# Reading a nanobody interface, one substitution at a time

The target was a DUF4242 domain-containing protein from Alphaproteobacteria.

Target sequence: MTVYMVERDLKGISMEALGDAQKAAISKAAEMTSNGTDISYLRSTFAPEDGRCMCLFDAASDVDVKRLNDDAGLPYHRIVPALDLTP

Starting nanobody, numbered sequentially along the chain: EVQLVESGGGLVQPGGSLRLSCAASGFPLDVYEISWVRQAPGKGLEWIGRINTKGITEYNPSLKSLVTISRDNSKNTLYLQMNSLRAEDTATYYCARGSPLQPTLQYWGQGTTVTVSS

Co-folded model of the target and the binder:
């Protein structure tokens, strides 16, 4: 299991759309996990004026992260392996 | 394996009513905006209406008096109730899933055909 960072440009997005997108990611991760693909949504960092959104997932491969985002209808620029640095 | 499967189409007489179903699999219906769209033979696509994640509906103003969209989350199924059907309502009817981050409809069913004829 590795942390993956998903980078998105969401300039001008409403808070309602962000909430719906977050629910979609969580729901798809649960569905994929119940079907034998272990993946979870961890958290996001969003800069409202800039529009950049960085979403963290825990998954076995970037292929699984790509499938989650494609099936959930959540476009992105790239998916990269990352270290989730916490205090 | 996002799937949408429409059913309930068939032959109906003018003035009749029909309820179409859209069974979803691979995602919960209440997490997405879902639309009904139709295509009459030889015509373009016509948007009928949508239901958002909170159950609020919006309709094409020209069809608003004739149609009602509803959702049964326990069956993961969306419905389109159509009343006072006319020959011009003959079409293939599709349900389609939107995306919270994009305006486009990404996943479509195969459609169910409604024929309004004597």
């Amino acid at each position: 299991m590795t942390v993956y960072m998903v980078e998105r440009d969401l300039k001008g997005i409403s808070m309602e759309a962000l909430g719906d997108a977050q629910k979609a990611a969580i729901s798809k991760a649960a569905e994929m996990t119940s079907n034998g693909t272990d993946i979870s949504y961890l958290r996001s960092t969003f800069a409202p004026e800039d529009g950049r959104c960085m979403c963290l997932f825990d998954a076995a491969s970037d292929v699984d992260v790509k499938r989650l985002n494609d099936d959930a209808g959540l476009p992105y620029h790239r998916i990269v392996p990352a270290l989730d640095l916490t205090p | 394996e996002v799937q949408l499967v429409e059913s309930g189409g068939g032959l109906v007489q003018p003035g009749g009513s029909l309820r179409l179903s859209c069974a979803a699999s691979g995602f919960p219906l209440d997490v997405y905006e879902i639309s009904w769209v139709r295509q009459a033979p030889g015509k373009g696509l016509e948007w009928i209406g949508r239901i958002n994640t909170k159950g609020i509906t919006e309709y094409n103003p020209s069809l608003k008096s004739l149609v009602t969209i509803s959702r049964d989350n326990s069956k993961n199924t969306l419905y389109l109730q159509m009343n006072s059907l006319r020959a011009e309502d003959t079409a293939t009817y599709y349900c389609a899933r939107g995306s919270p981050l994009q305006p486009t409809l990404q996943y479509w069913g195969q459609g169910t055909t409604v024929t309004v004829s004597s």

All structures and binding outcomes here are predictions, with no experimental measurements behind them.

## CDR3 and CDR1 against the target's helices

The first mutant carried R97H, replacing a CDR3 arginine that hydrogen-bonded to the backbone of target D71. Predicted binding was weaker than for the starting nanobody, which remained the incumbent, or best design so far. The mutant could not be placed reliably on the target, so the histidine's contacts were unknown.

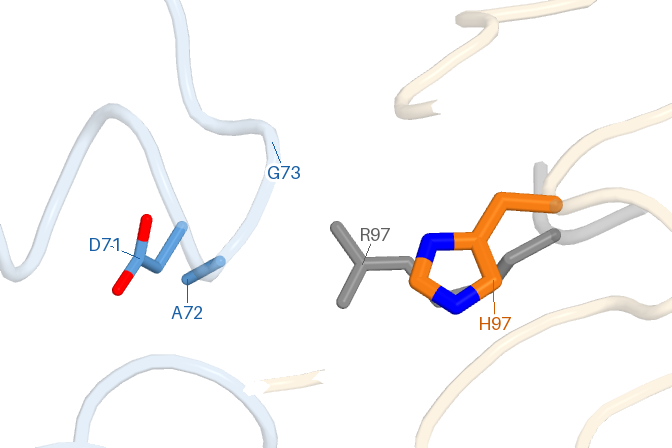
R97H overlaid on the incumbent's pose near target D71, A72 and G73, with the old side chain gray, the new one orange and target residues blue. Each close-up shows one of several predicted models, with close polar atoms joined by dashes; a bond that most other predictions lack is treated as absent in the text.

In CDR1, V31L lengthened a valine that rested against target K23, A24 and S27. This mutant came out behind in the prediction and had no dependable binding geometry. The space against that helix may suit only a compact side chain.

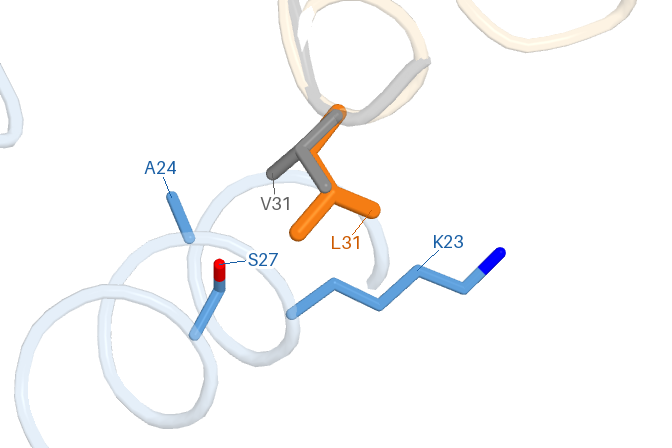
V31L overlaid on the incumbent's pose, with target K23, A24 and S27.

R97S put serine in place of the arginine bonded to the backbone of target D71. The substitution was predicted to be neutral and was not kept. Serine made no consistent contact, and binder T53 also lost its hydrogen bond and packing with target D20. The arginine's bond therefore seemed dispensable, and its loss alone could not explain the histidine result.

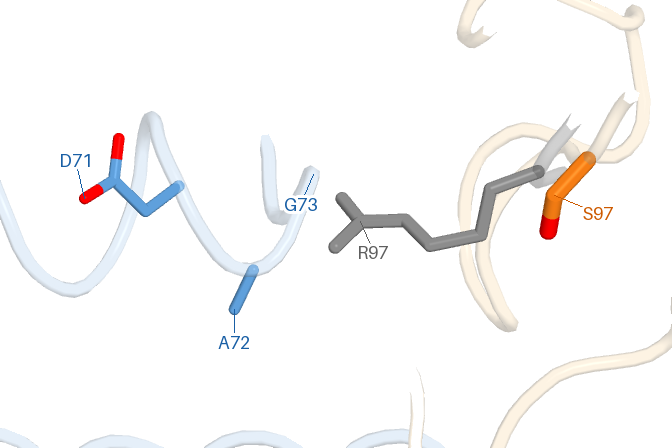
R97S beside target D71, A72 and G73.

Y32I removed a CDR1 tyrosine that both packed against target A72 and hydrogen-bonded to its backbone. Predicted affinity was much lower, and no convincing complex emerged. Isoleucine has neither the ring nor the hydroxyl, so it probably could not fill that double role.

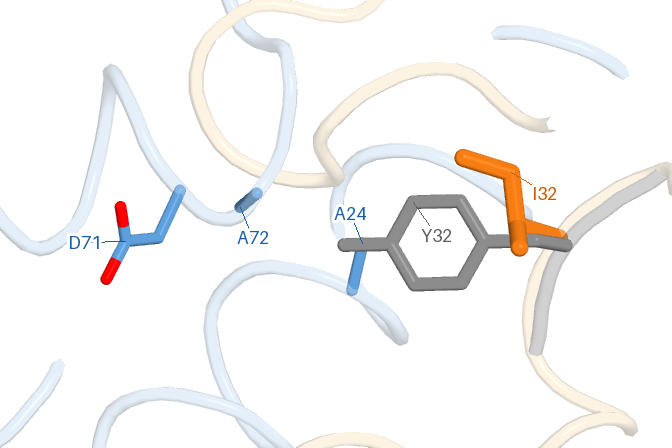
Y32I superimposed on the incumbent's pose, with target A24, D71 and A72.

G26W introduced a large ring where a CDR1 glycine had only grazed target K28 and E31. Predicted binding was essentially unchanged, and glycine stayed. The tryptophan did lie against target E31, showing that an added contact need not bring a gain.

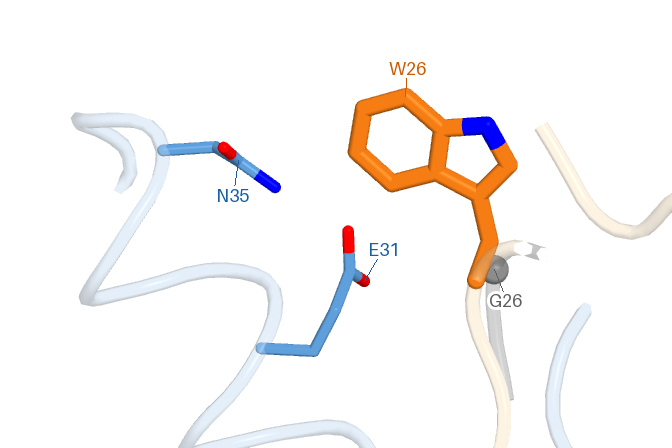
G26W with target E31 and N35.

## CDR3 and the target's loops

L101D placed a charge at a CDR3 leucine nestled among target L10, A21, L74 and P75. The modelled interaction got far weaker, with no trustworthy placement of the binder. Those neighbours are all nonpolar, and likely offered a carboxylate nothing in exchange for the water it would shed.

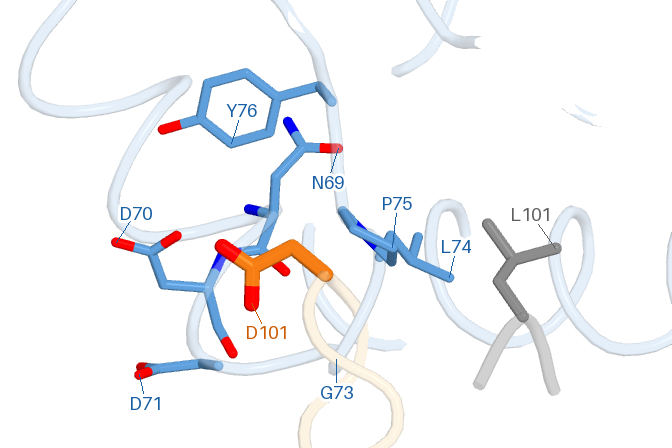
L101D overlaid on the incumbent's pose, with target residues including G73, L74 and P75.

## CDR2 and CDR1 along the helix

In CDR2, K54G removed a lysine that only brushed target E16. The substitution was predicted to be deleterious, and the binding geometry became uncertain. So faint a contact explained little, though lost charge attraction or a floppier loop could have contributed.

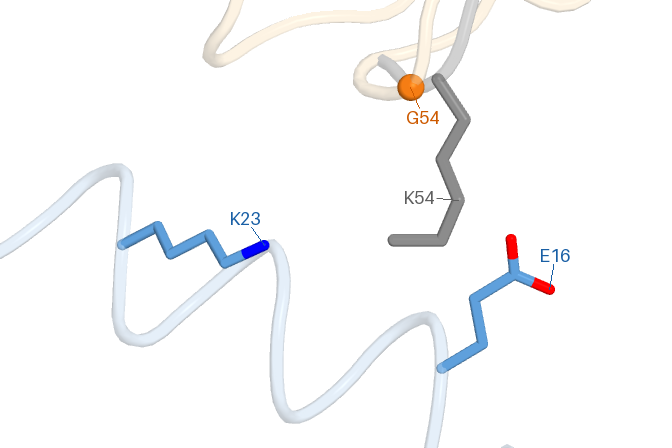
K54G with target E16 and K23.

P28T exchanged the CDR1 proline leaning on target S27 for threonine. The mutant came out level in the prediction, so the incumbent kept proline. Threonine hydrogen-bonded to the same serine, apparently an even trade for the packing.

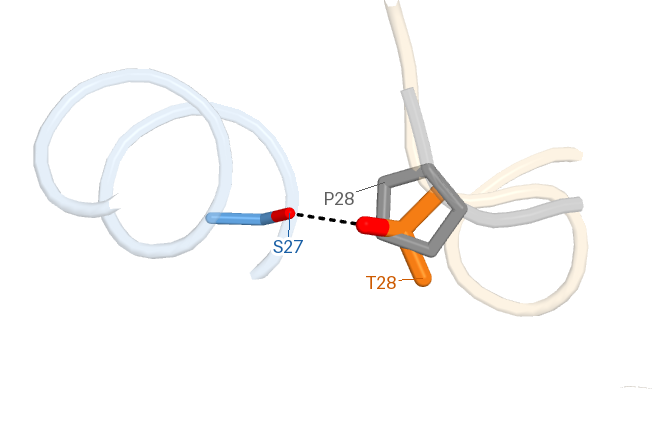
P28T next to target S27.

T53N altered a CDR2 threonine that packed against target D20 and hydrogen-bonded to it. Predicted affinity was lower, and the complex could not be modelled with confidence. Asparagine can also donate a hydrogen bond, so threonine's shape and reach may have mattered more than polarity alone.

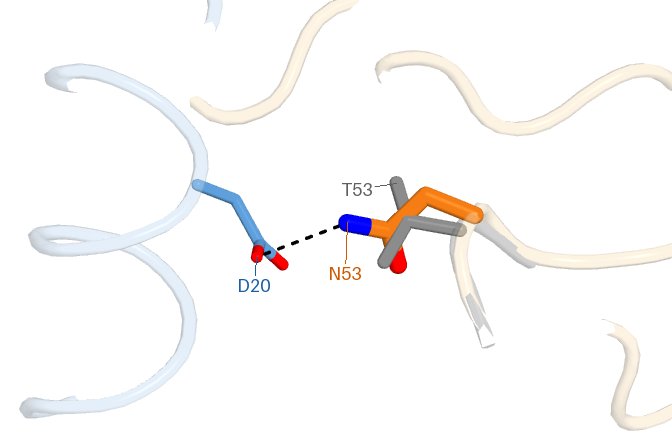
T53N next to target D20.

## CDR3 and the target segment from D70 to P75

R97Q offered glutamine in place of the arginine that reached the backbone of target D71. Predicted binding was weaker, with no well-defined docking arrangement. Since serine had been tolerated and histidine had not, a medium-sized side chain may fit awkwardly here, but the contacts did not settle the matter.

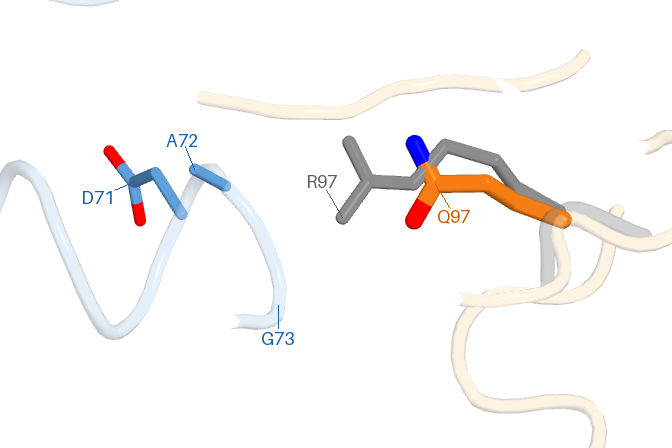
R97Q beside target D71, A72 and G73.

Q102D made an acid of the CDR3 glutamine resting on target P75. It came out behind the incumbent, still the starting nanobody, in the prediction. No reliable structure showed why, although the shorter side chain may have given up some packing.

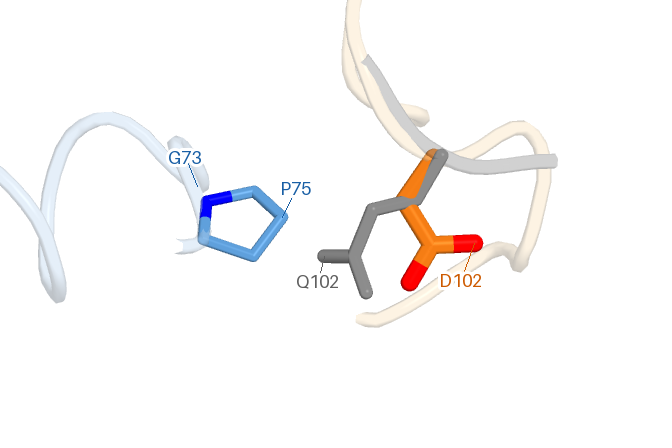
Q102D with target G73 and P75.

Y107N replaced a CDR3 tyrosine in glancing contact with target D70 and D71. The substitution was predicted to be strongly deleterious and left the binder's position unresolved. Such light contacts did not account for the size of the loss; perhaps the ring helped support CDR3 itself.

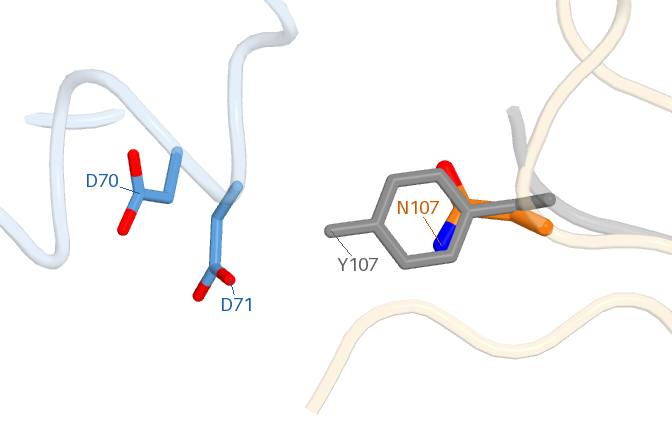
Y107N superimposed on the incumbent's pose, with target D70 and D71.

G98R put arginine at a CDR3 glycine that had no persistent contact with the target. Predicted affinity was higher, and this mutant became the incumbent. The arginine made no lasting contact either, so the effect was presumably indirect. It may have restricted the loop's flexibility or added longer-range attraction to acidic target residues.

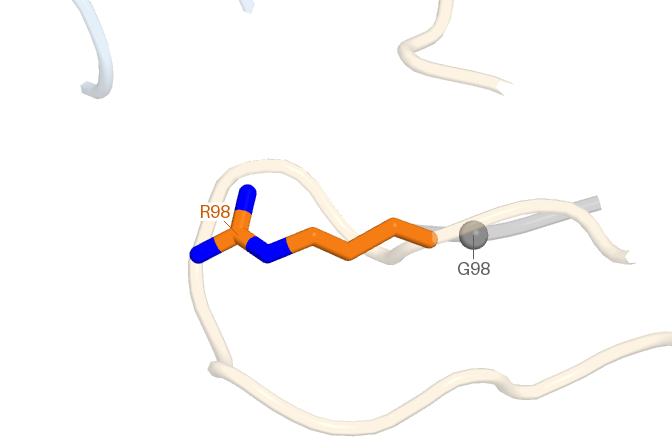
G98R, with no target residue close enough to be drawn.

Q102D was then tried with R98 in place, again replacing a glutamine packed against target P75. This time predicted binding was much stronger, and the double mutant became the incumbent. The aspartate only skimmed target P75, while binder L105 gained packing against target G73 and binder Y107 lost a hydrogen bond to the backbone of target D70.

The same substitution had thus given opposite results in backgrounds differing only at position 98. One possible reading is that binder R98 and D102, being oppositely charged, together favored a better-fitting loop shape. The target contacts alone did not establish this.

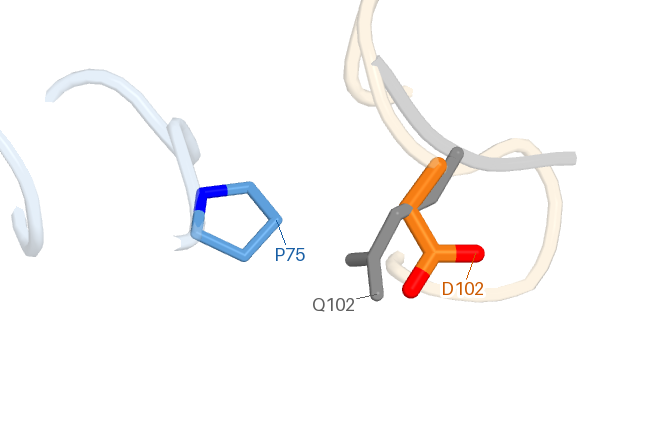
Q102D in the R98 background, beside target P75.

On this new incumbent, L101T shortened the leucine that touched target L10, A21, L74 and P75. Predicted affinity was far lower, and no credible bound arrangement was found. Even an uncharged replacement was costly, suggesting that the patch needed leucine's nonpolar bulk.

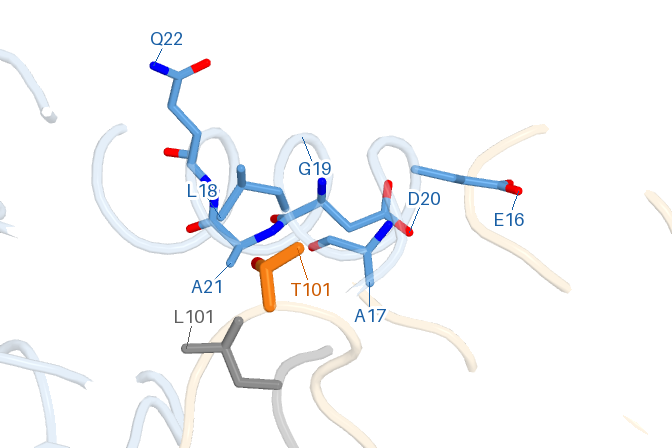
L101T overlaid on the incumbent's pose, with target residues E16 through Q22.

## The three CDRs and the helix around target A21

V31Y brought an aromatic ring to the CDR1 valine, which in this incumbent sat against target K23 and A24. The modelled interaction got much weaker. Tyrosine packed against target K23 and S27 but no longer against A24. As with leucine, a larger side chain probably spoiled a close fit to the helix.

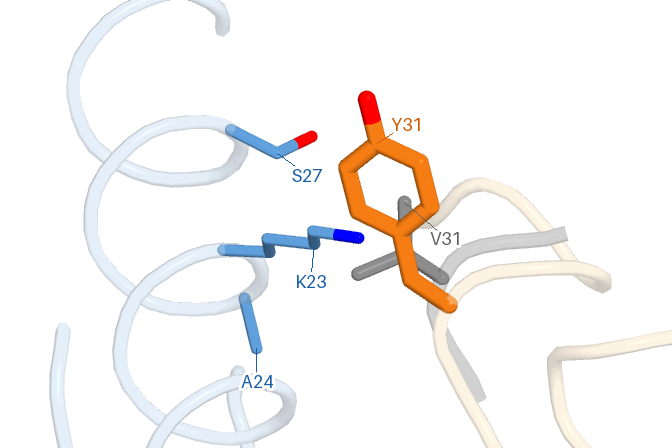
V31Y with target K23, A24 and S27.

I56E added a charge at a CDR2 isoleucine that did not regularly meet the target. It was predicted to be neutral and was not carried forward. Glutamate likewise found no stable partner, consistent with a position outside the interface.

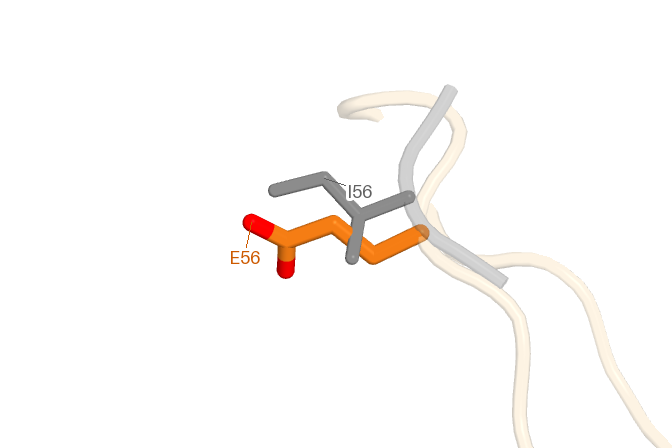
I56E, with no target residue near enough to show.

P100A trimmed the CDR3 proline that lay against target D20, A21 and L74. The mutant came out far behind in the prediction, and its placement was uncertain. Alanine probably sacrificed both the ring's packing surface and its restraint on the backbone.

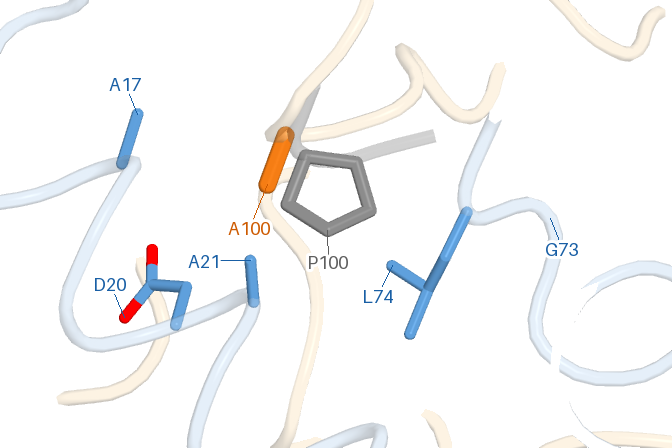
P100A with target A17, D20, A21, G73 and L74.

## What this target wants from a binder

The best design overall combined G98R and Q102D. Its predicted binding was much stronger than the starting nanobody's, though the interface was modelled with only moderate confidence.

Best design: EVQLVESGGGLVQPGGSLRLSCAASGFPLDVYEISWVRQAPGKGLEWIGRINTKGITEYNPSLKSLVTISRDNSKNTLYLQMNSLRAEDTATYYCARRSPLDPTLQYWGQGTTVTVSS

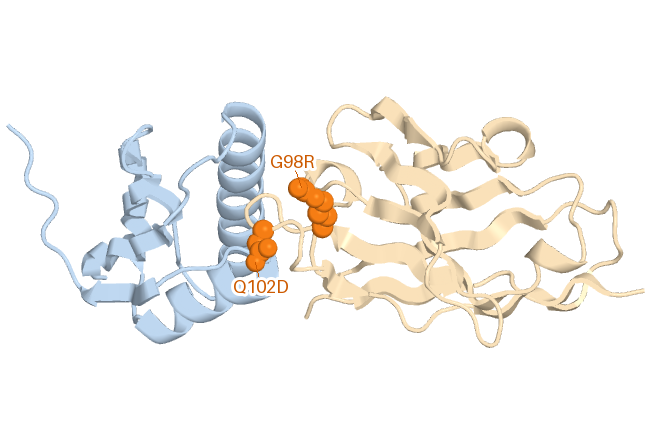
The whole complex, with the target pale blue, the binder pale orange and the side chains from G98R and Q102D as orange spheres.

The predictions favored a nonpolar core in CDR3: proline at 100 against target D20, A21 and L74, and leucine at 101 against target L10, A21, L74 and P75. Beside them, binder L105 packed against target G73 and P75, while binder R97 and S99 hydrogen-bonded to the target backbone. Outside CDR3, they favored a compact valine at 31, a tyrosine at 32 that could both pack and hydrogen-bond, and a threonine at 53 facing target D20.

Binder positions with little direct contact also counted. The predictions preferred keeping K54 and Y107 and placing arginine at 98, with aspartate at 102 helping only alongside that arginine. They tolerated the substitutions tried at 26, 28 and 56, as well as serine at 97. They argued against histidine or glutamine at 97, extra bulk at 31, smaller polar or charged residues at 101, and removing the rings at 32, 100 or 107.